The target is the PTS lactose/cellobiose transporter subunit IIA from Listeria.

Target sequence: MEGTELQSFKIISSAGDASSLFLKAVQHAEKSEFAEAEACIEQANQSLREAHHVQTSLIQEEANGSSKELSLLLIHAQDHLMNAFVYSDLVKSVLNLYKRLDEK

Starting binder sequence: SEAREIIKEMVRLVRKLLRRIQESGEDDEAEAKLIGYGAVRELEENGADDLAEKVREAVKNGSPEEILAAAIEALEEWLEENQ

Here is the predicted structure of the unmutated complex.
């Protein structure tokens, strides 16, 4: 399997894992399980950093003139990564909202 | 649909890897698990949680060859159901 194809699977897997963990954090926050929610966020952030590292490596290869062929799967993998970044930005606001509701 | 084309490409790549393992006898457990979880995430993205669970079970319990075969089977079943 070519390196770009495997890198695409790495992004899909790690970004998808991050997205799933961010949504699980929301489920914990809904139950006022804030310590568990924050643990899920930390795990999600670790997976997101892994996916981002793969993307950064691809950018460095292109900058060095070694860019790989663009493929449908790589383009799709970027969609997974962007979704995970969006969830990362939103999950903190959702967590804070549930904490506010519990303070009443 | 875009989802169909993506899943067709995933099947093509996983079949290529499975064939290589069968011909060489060499496999990579980490690579197979990565590919299996990638298939899981794609199936979940498309609302196919039951198919995704079958692949997830193979990732946890199966050999590299079994993981790739399960991924192919689930992805192809999705394609058949979503023509």
């Amino acid at each position: 399997m070519e390196g770009t194809e495997l890198q695409s699977f790495k992004i899909i897997s790690s970004a998808g894992d991050a997205s799933s963990l961010f949504l699980k954090a929301v489920q914990h926050a809904e139950k006022s399980e804030f310590a568990e929610a924050e643990a899920c966020i930390e795990q999600a952030n670790q997976s997101l950093r892994e996916a981002h590292h793969v993307q950064t490596s691809l950018i460095q290869e292109e900058a060095n003139g070694s860019s790989k062929e663009l493929s449908l799967l790589l383009i799709h993998a970027q969609d997974h990564l962007m979704n995970a970044f969006v969830y990362s930005d939103l999950v903190k606001s959702v967590l804070n909202l549930y904490k506010r509701l519990d303070e009443k | 649909s875009e989802a169909r084309e993506i899943i067709k490409e995933m099947v093509r790549l996983v079949r290529k890897l499975l064939r290589r393992i069968q011909e060489s006898g060499e496999d990579d457990e980490a690579e197979a698990k990565l590919i299996g979880y990638g298939a899981v995430r794609e199936l979940e993205e498309n609302g196919a949680d039951d198919l995704a669970e079958k692949v997830r079970e193979a990732v946890k319990n199966g050999s590299p060859e079994e993981i790739l075969a399960a991924a192919i089977e689930a992805l192809e079943e999705w394609l058949e159901e979503n023509q």

All structures and binding outcomes here are computed predictions, and nothing has been measured.

## Round 1: E5V

After E5V, the complex is predicted to hold together about as before. Binder Glu5, on helix 1, only grazes target Leu72, and valine does the same. A new contact elsewhere, between binder Glu45 and target His80, brings no evident benefit. The starting design remains the best design so far.

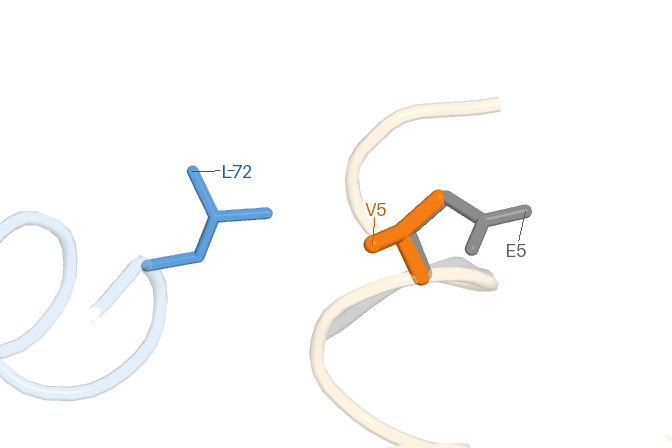
E5V near target Leu72, with the old side chain in gray, the new one in orange and the target's residues in blue. Here and below, any dashes link polar atoms that lie close in one sampled model; the text counts only contacts that most of the models share.

## Round 2: E42D

Predicted binding by the E42D variant trails that of the best design so far. From helix 2, binder Glu42 hydrogen-bonds to target His76 and His80 and rests against His76. With aspartate, the binder cannot be placed reliably. The charge is conserved, so the likely problem is reach: aspartate is one methylene shorter. Glu42 stays.

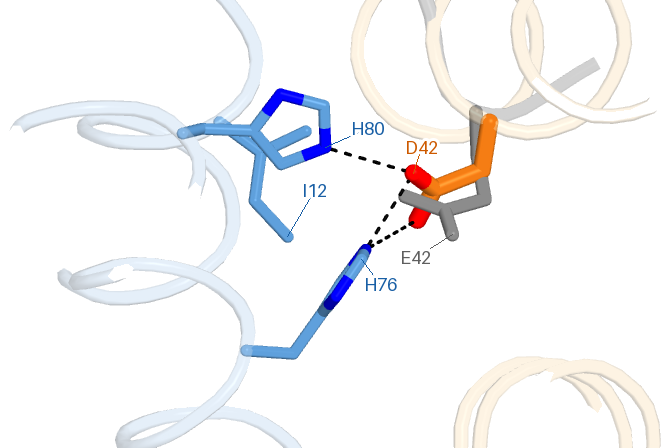
E42D with target Ile12, His76 and His80.

## Round 3: I35T

With I35T, the binder's modelled hold on the target loosens. Binder Ile35, on helix 2, lies against target Met1 and Phe9, whereas the threonine variant has no well-defined binding mode. Threonine keeps the branched shape but is smaller and carries a hydroxyl, probably a poor match for these greasy partners. Ile35 is retained.

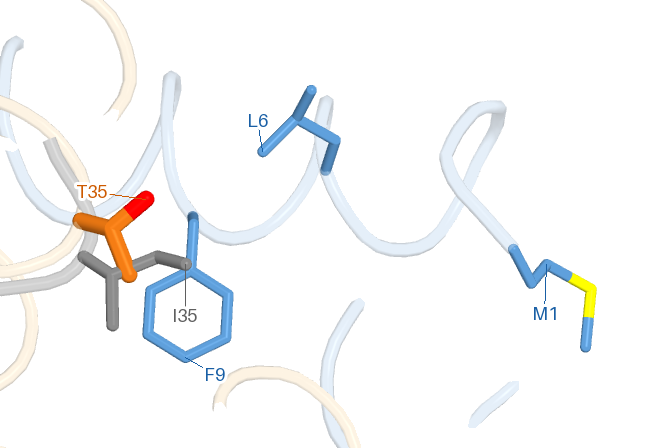
I35T with target Met1, Leu6 and Phe9.

## Round 4: R20E

The short version for R20E: likely no change in predicted binding. Binder Arg20, on helix 1, just brushes target Met1, while glutamate hydrogen-bonds to that residue's backbone. The new bond may do little more than replace bonds to water, and the mutation is not carried forward.

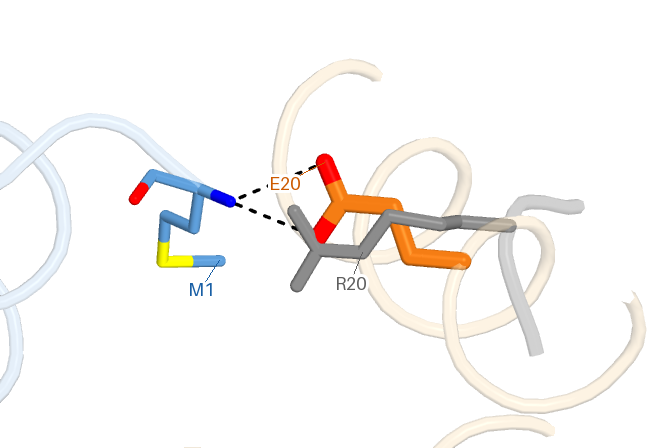
R20E beside target Met1.

## Round 5: E5S

E5S leaves the modelled complex about as stable as before. Serine skims target Leu72 just as binder Glu5 does. Acidic, hydrophobic and small polar side chains all fare alike here, which suggests that the position contributes little. The design is left as it is.

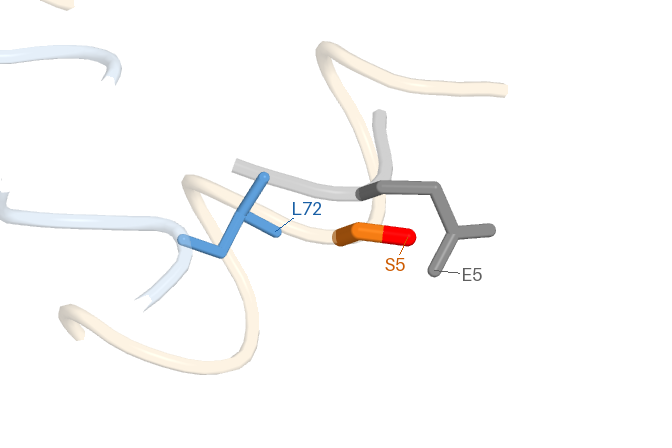
E5S beside target Leu72.

## Round 6: M10F

Computed binding by the M10F variant falls far behind that of the best design so far. Binder Met10, on helix 1, nestles against target Phe9 and Leu73, and with phenylalanine no dependable arrangement of the complex emerges. Both residues are hydrophobic, so shape is the likelier issue: a rigid ring may not fit where a flexible chain does. Met10 stays.

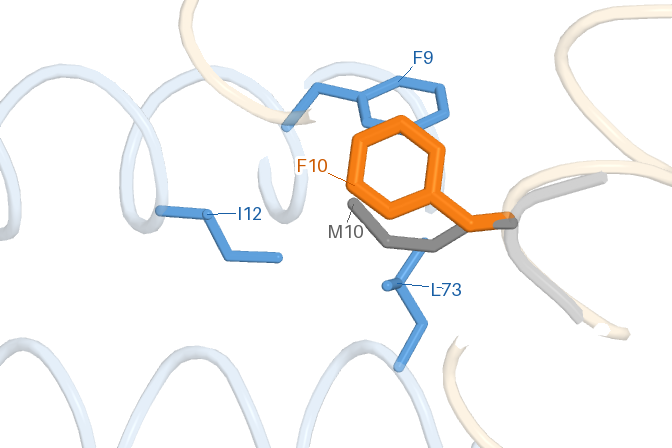
M10F with target Phe9, Ile12 and Leu73.

## Round 7: E31V

With E31V, the binder's grip is predicted to slacken. Binder Glu31, on helix 2, leans on target Leu6, but the valine variant cannot be positioned with any certainty. A leucine neighbor need not call for a hydrophobic partner. This spot may prefer a polar side chain, or valine's branching next to the backbone may suit the helix poorly. The mutation is dropped.

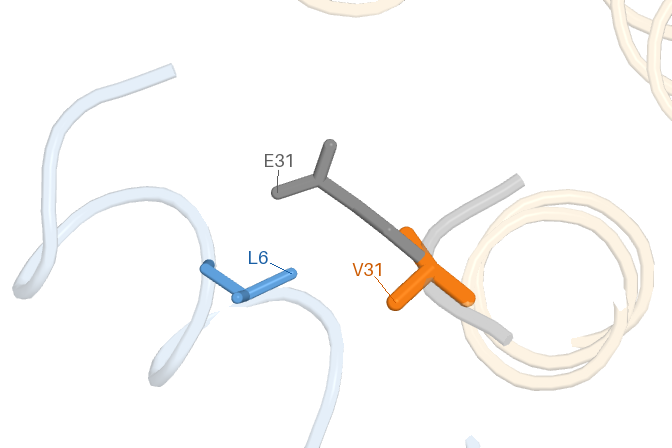
E31V beside target Leu6.

## Round 8: R20S

For R20S, the prediction in brief: likely no change in binding. Binder Arg20 has only a glancing contact with target Met1, and serine makes no consistent contact at all. That light touch seems dispensable, but removing it gains nothing, so Arg20 remains.

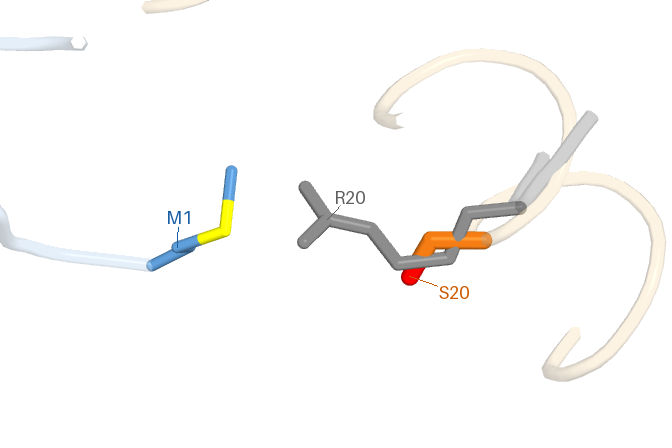
R20S near target Met1.

## Round 9: E2N

Following E2N, the complex is expected to stay much as it was. Binder Glu2, at the start of helix 1, sits near the similarly charged target Asp79. Asparagine removes that pairing and forms no lasting contact of its own. Any repulsion is presumably weak, perhaps screened by solvent, and Glu2 is left in place.

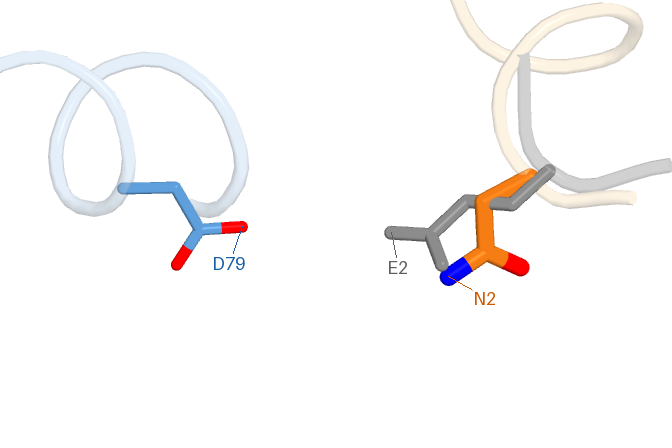
E2N near target Asp79.

## Round 10: I35F

The I35F variant lags the best design so far in predicted binding. Where binder Ile35 fits against target Met1 and Phe9, phenylalanine leaves the binder's placement uncertain. Taken with the threonine result, this suggests a space that needs a hydrophobic side chain of moderate size. Isoleucine is kept again.

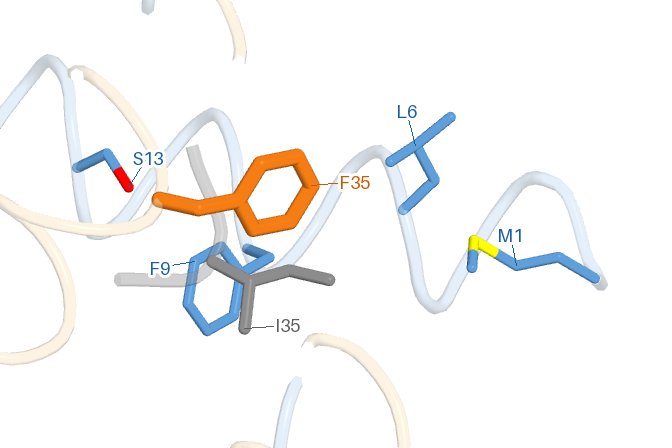
I35F with target Met1, Leu6, Phe9 and Ser13.

## Round 11: L17E

With L17E, the binder's predicted hold on the target tightens greatly. Binder Leu17, on helix 1, simply rests on target Met1. Glutamate preserves that contact and adds a hydrogen bond to the Met1 backbone, plausibly anchoring the loop at the start of the target chain.

Elsewhere, binder Glu45 comes against target His80, while target Glu5 loses both its like-charge encounter with binder Glu9 and its salt bridge with binder Arg12. These shifts may contribute, although the Glu45 contact also appears in round 1 without helping. The L17E variant becomes the best design so far.

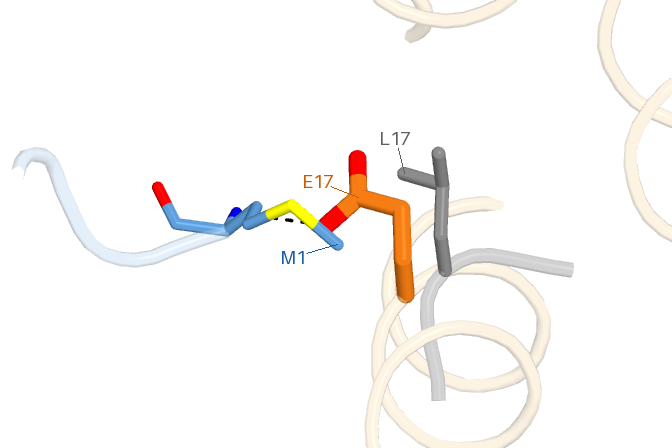
L17E beside target Met1.

## Round 12: L13H

The short version for L13H: likely worse binding, as modelled. Binder Leu13, on helix 1, lies across target Glu5 and Phe9. Histidine stays against Glu5 and hydrogen-bonds to it, but gives up Phe9. The polar bond apparently does not repay the lost hydrophobic contact, so Leu13 stays.

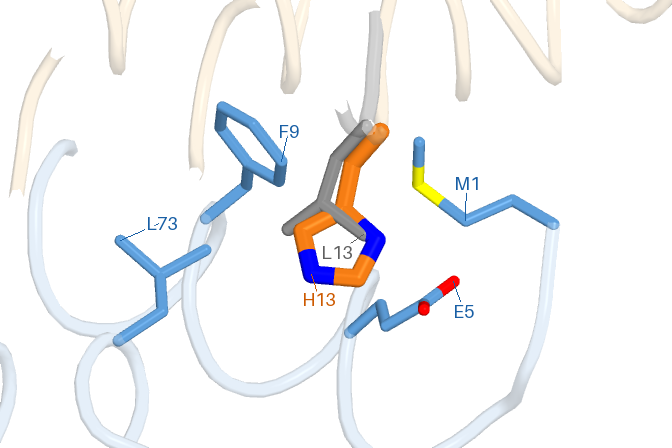
L13H with target Met1, Glu5, Phe9 and Leu73.

## Round 13: E17N

Owing to E17N, the predicted complex weakens. Asparagine still touches target Met1 but lacks the backbone hydrogen bond made by binder Glu17, and a new hydrogen bond from binder Glu45 to target His80 does not compensate. Neither leucine nor asparagine bonds to the Met1 backbone, which supports the idea that glutamate's length and charge matter here. Glu17 is retained.

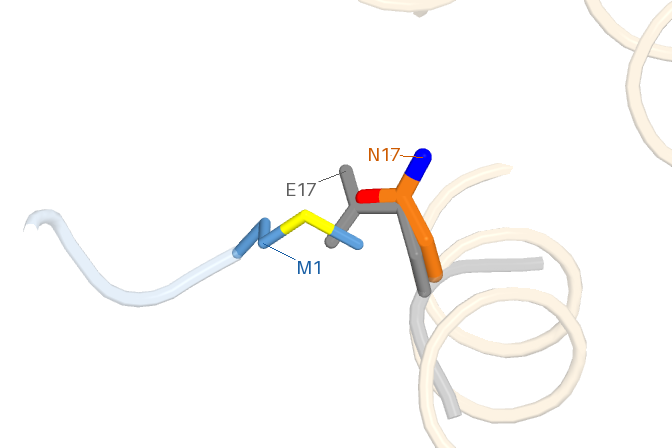
E17N beside target Met1.

## Round 14: E31D

Predicted binding by the E31D variant resembles that of the best design so far. Aspartate meets target Leu6 much as binder Glu31 does. The shortening that hurts at binder position 42 is tolerated here, perhaps because no hydrogen bond to the target depends on the reach. With no gain, Glu31 stays.

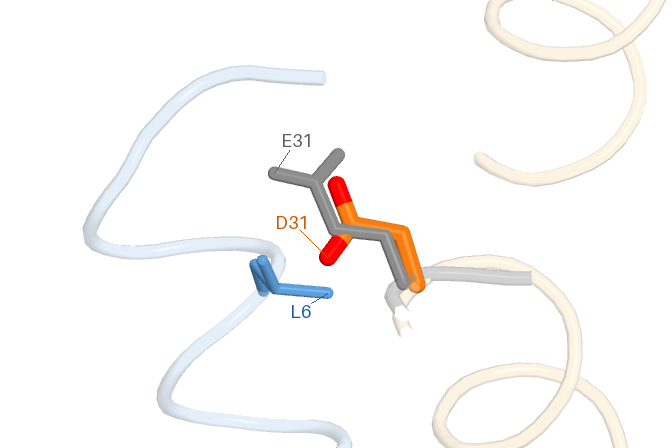
E31D beside target Leu6.

## Round 15: G38I

With G38I, the binder's computed hold loosens sharply. Binder Gly38, on helix 2, lies in light contact with target Phe9, Ile12 and Ser13, and the isoleucine variant yields no trustworthy placement. Glycine probably lets the binder and target helices approach closely, and a bulky side chain would wedge them apart. Sparse contact need not mean spare room. Gly38 is kept.

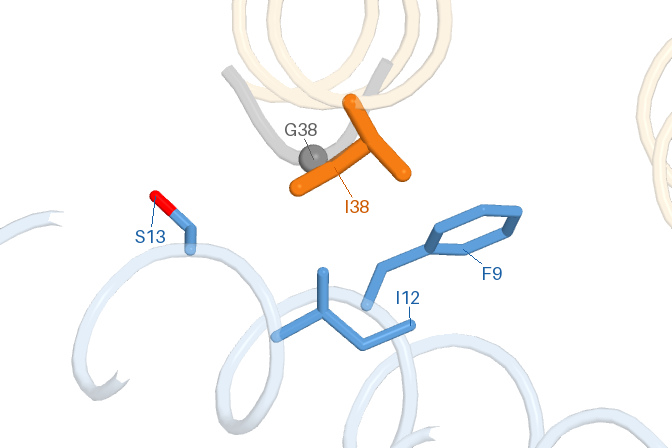
G38I with target Phe9, Ile12 and Ser13.

## Round 16: L13R

For L13R, the prediction in brief: likely much worse binding. Arginine forms a salt bridge with target Glu5 and lies along Glu5 and Leu73, but loses the contact that binder Leu13 makes with target Phe9. As with histidine, an attractive polar interaction comes at the expense of that ring, and a charge among hydrophobic neighbors may add to the cost. Leu13 remains.

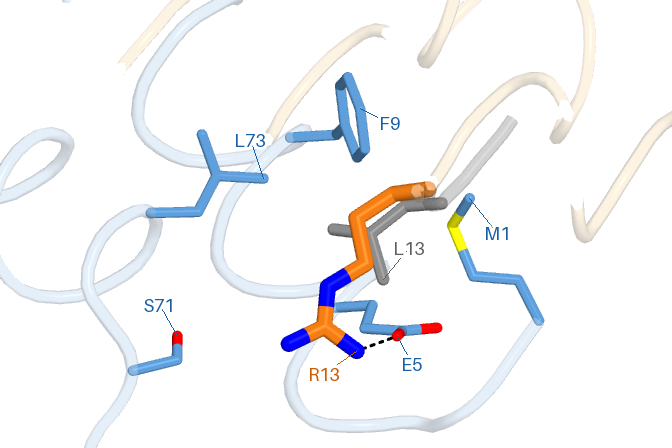
L13R with target Met1, Glu5, Phe9, Ser71 and Leu73.

## Round 17: Y37S

Owing to Y37S, the complex is predicted to strengthen. Binder Tyr37, on helix 2, makes only slight contact with target Ser13, and serine does likewise, so the contacts do not explain the gain. Less bulk beside binder Gly38 might ease the approach of the helices, but that is conjecture. The L17E/Y37S variant is now the best design so far.

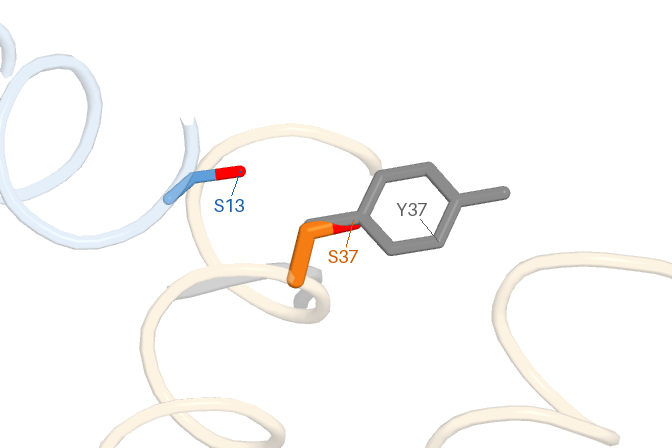
Y37S beside target Ser13.

## Round 18: M10L

Modelled binding by the M10L variant falls far short of that of the best design so far. Binder Met10 now contacts target Phe9, Ile12 and Leu73, and leucine keeps Phe9 and Leu73 but misses Ile12. Binder Val14 also parts from target Phe9, and binder Glu45 from target His80. Since phenylalanine fares badly too, the site seems to need methionine's long, unbranched chain, and Met10 is retained.

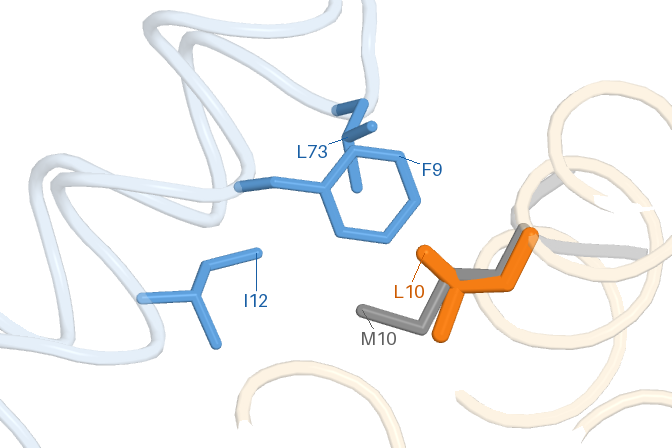
M10L with target Phe9, Ile12 and Leu73.

## Round 19: R20L

With R20L, the binder's predicted hold becomes far looser. The faint contact between binder Arg20 and target Met1 goes, leucine finds no regular partner, and the binder sits differently on the target. Losing that contact is an unlikely explanation, since serine loses it harmlessly in round 8. An exposed hydrophobic residue may favor another binding mode, or Arg20 may now help position binder Glu17, a turn away and absent in those earlier tests of position 20. The mutation is set aside.

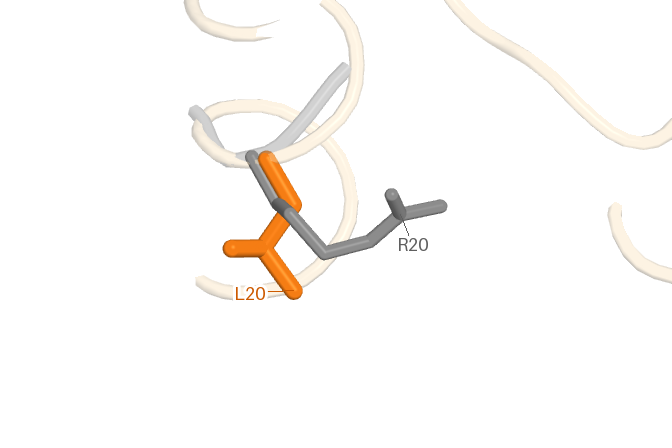
R20L with the old binder superimposed on the new pose and no target residue near enough to draw.

## What this target wants from a binder

The best design overall carries L17E/Y37S. It is predicted to bind far better than the starting design, and its interface is modelled with confidence.

Final binder sequence: SEAREIIKEMVRLVRKELRRIQESGEDDEAEAKLIGSGAVRELEENGADDLAEKVREAVKNGSPEEILAAAIEALEEWLEENQ

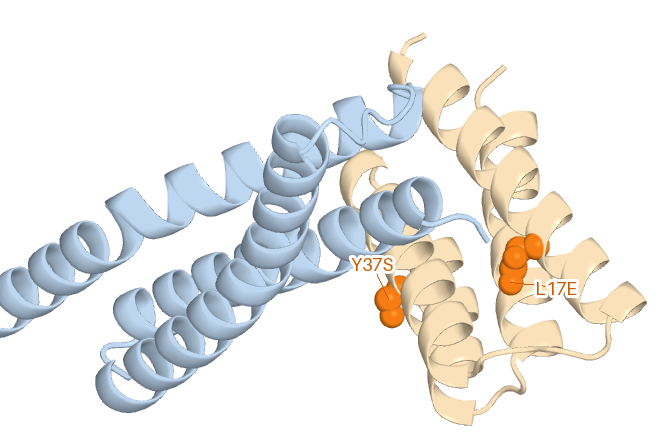
The whole final complex, with the target in pale blue, the binder in pale orange and the side chains changed by L17E/Y37S as orange spheres.

The predictions favor a closely fitted hydrophobic center around target Phe9, supplied by binder Met10, Leu13, Val14 and Ile35. Among the residues tried, position 10 does best with flexible methionine, position 13 with leucine, which keeps hold of the ring, and position 35 with medium-sized, nonpolar isoleucine. Nearby on helix 2, small residues are preferred: glycine at 38, and serine over tyrosine at 37.

Around that center, the predictions favor glutamates long enough to reach their hydrogen-bond partners: binder Glu17 for the backbone of target Met1, and binder Glu42 for target His76 and His80. Binder position 31, against target Leu6, accepts either acidic residue.

The final model also has salt bridges from binder Lys16 to target Glu5 and from binder Arg41 to target Asp17. Binder Ile6 covers target Leu72 and His76, binder Leu34 meets target Leu6 and Lys10, and binder Glu45 rests on target His80. These binder positions, like Val14, are never varied, so their preferences remain untested.

Binder positions 2 and 5 appear indifferent to the mutations tried. The predictions argue against adding bulk at binder position 38, putting phenylalanine at 10 or 35, and trading hydrophobic contact for polarity at 13 or 35. They also disfavor shorter side chains at 17 and 42, valine at 31, and leucine at 10 or 20.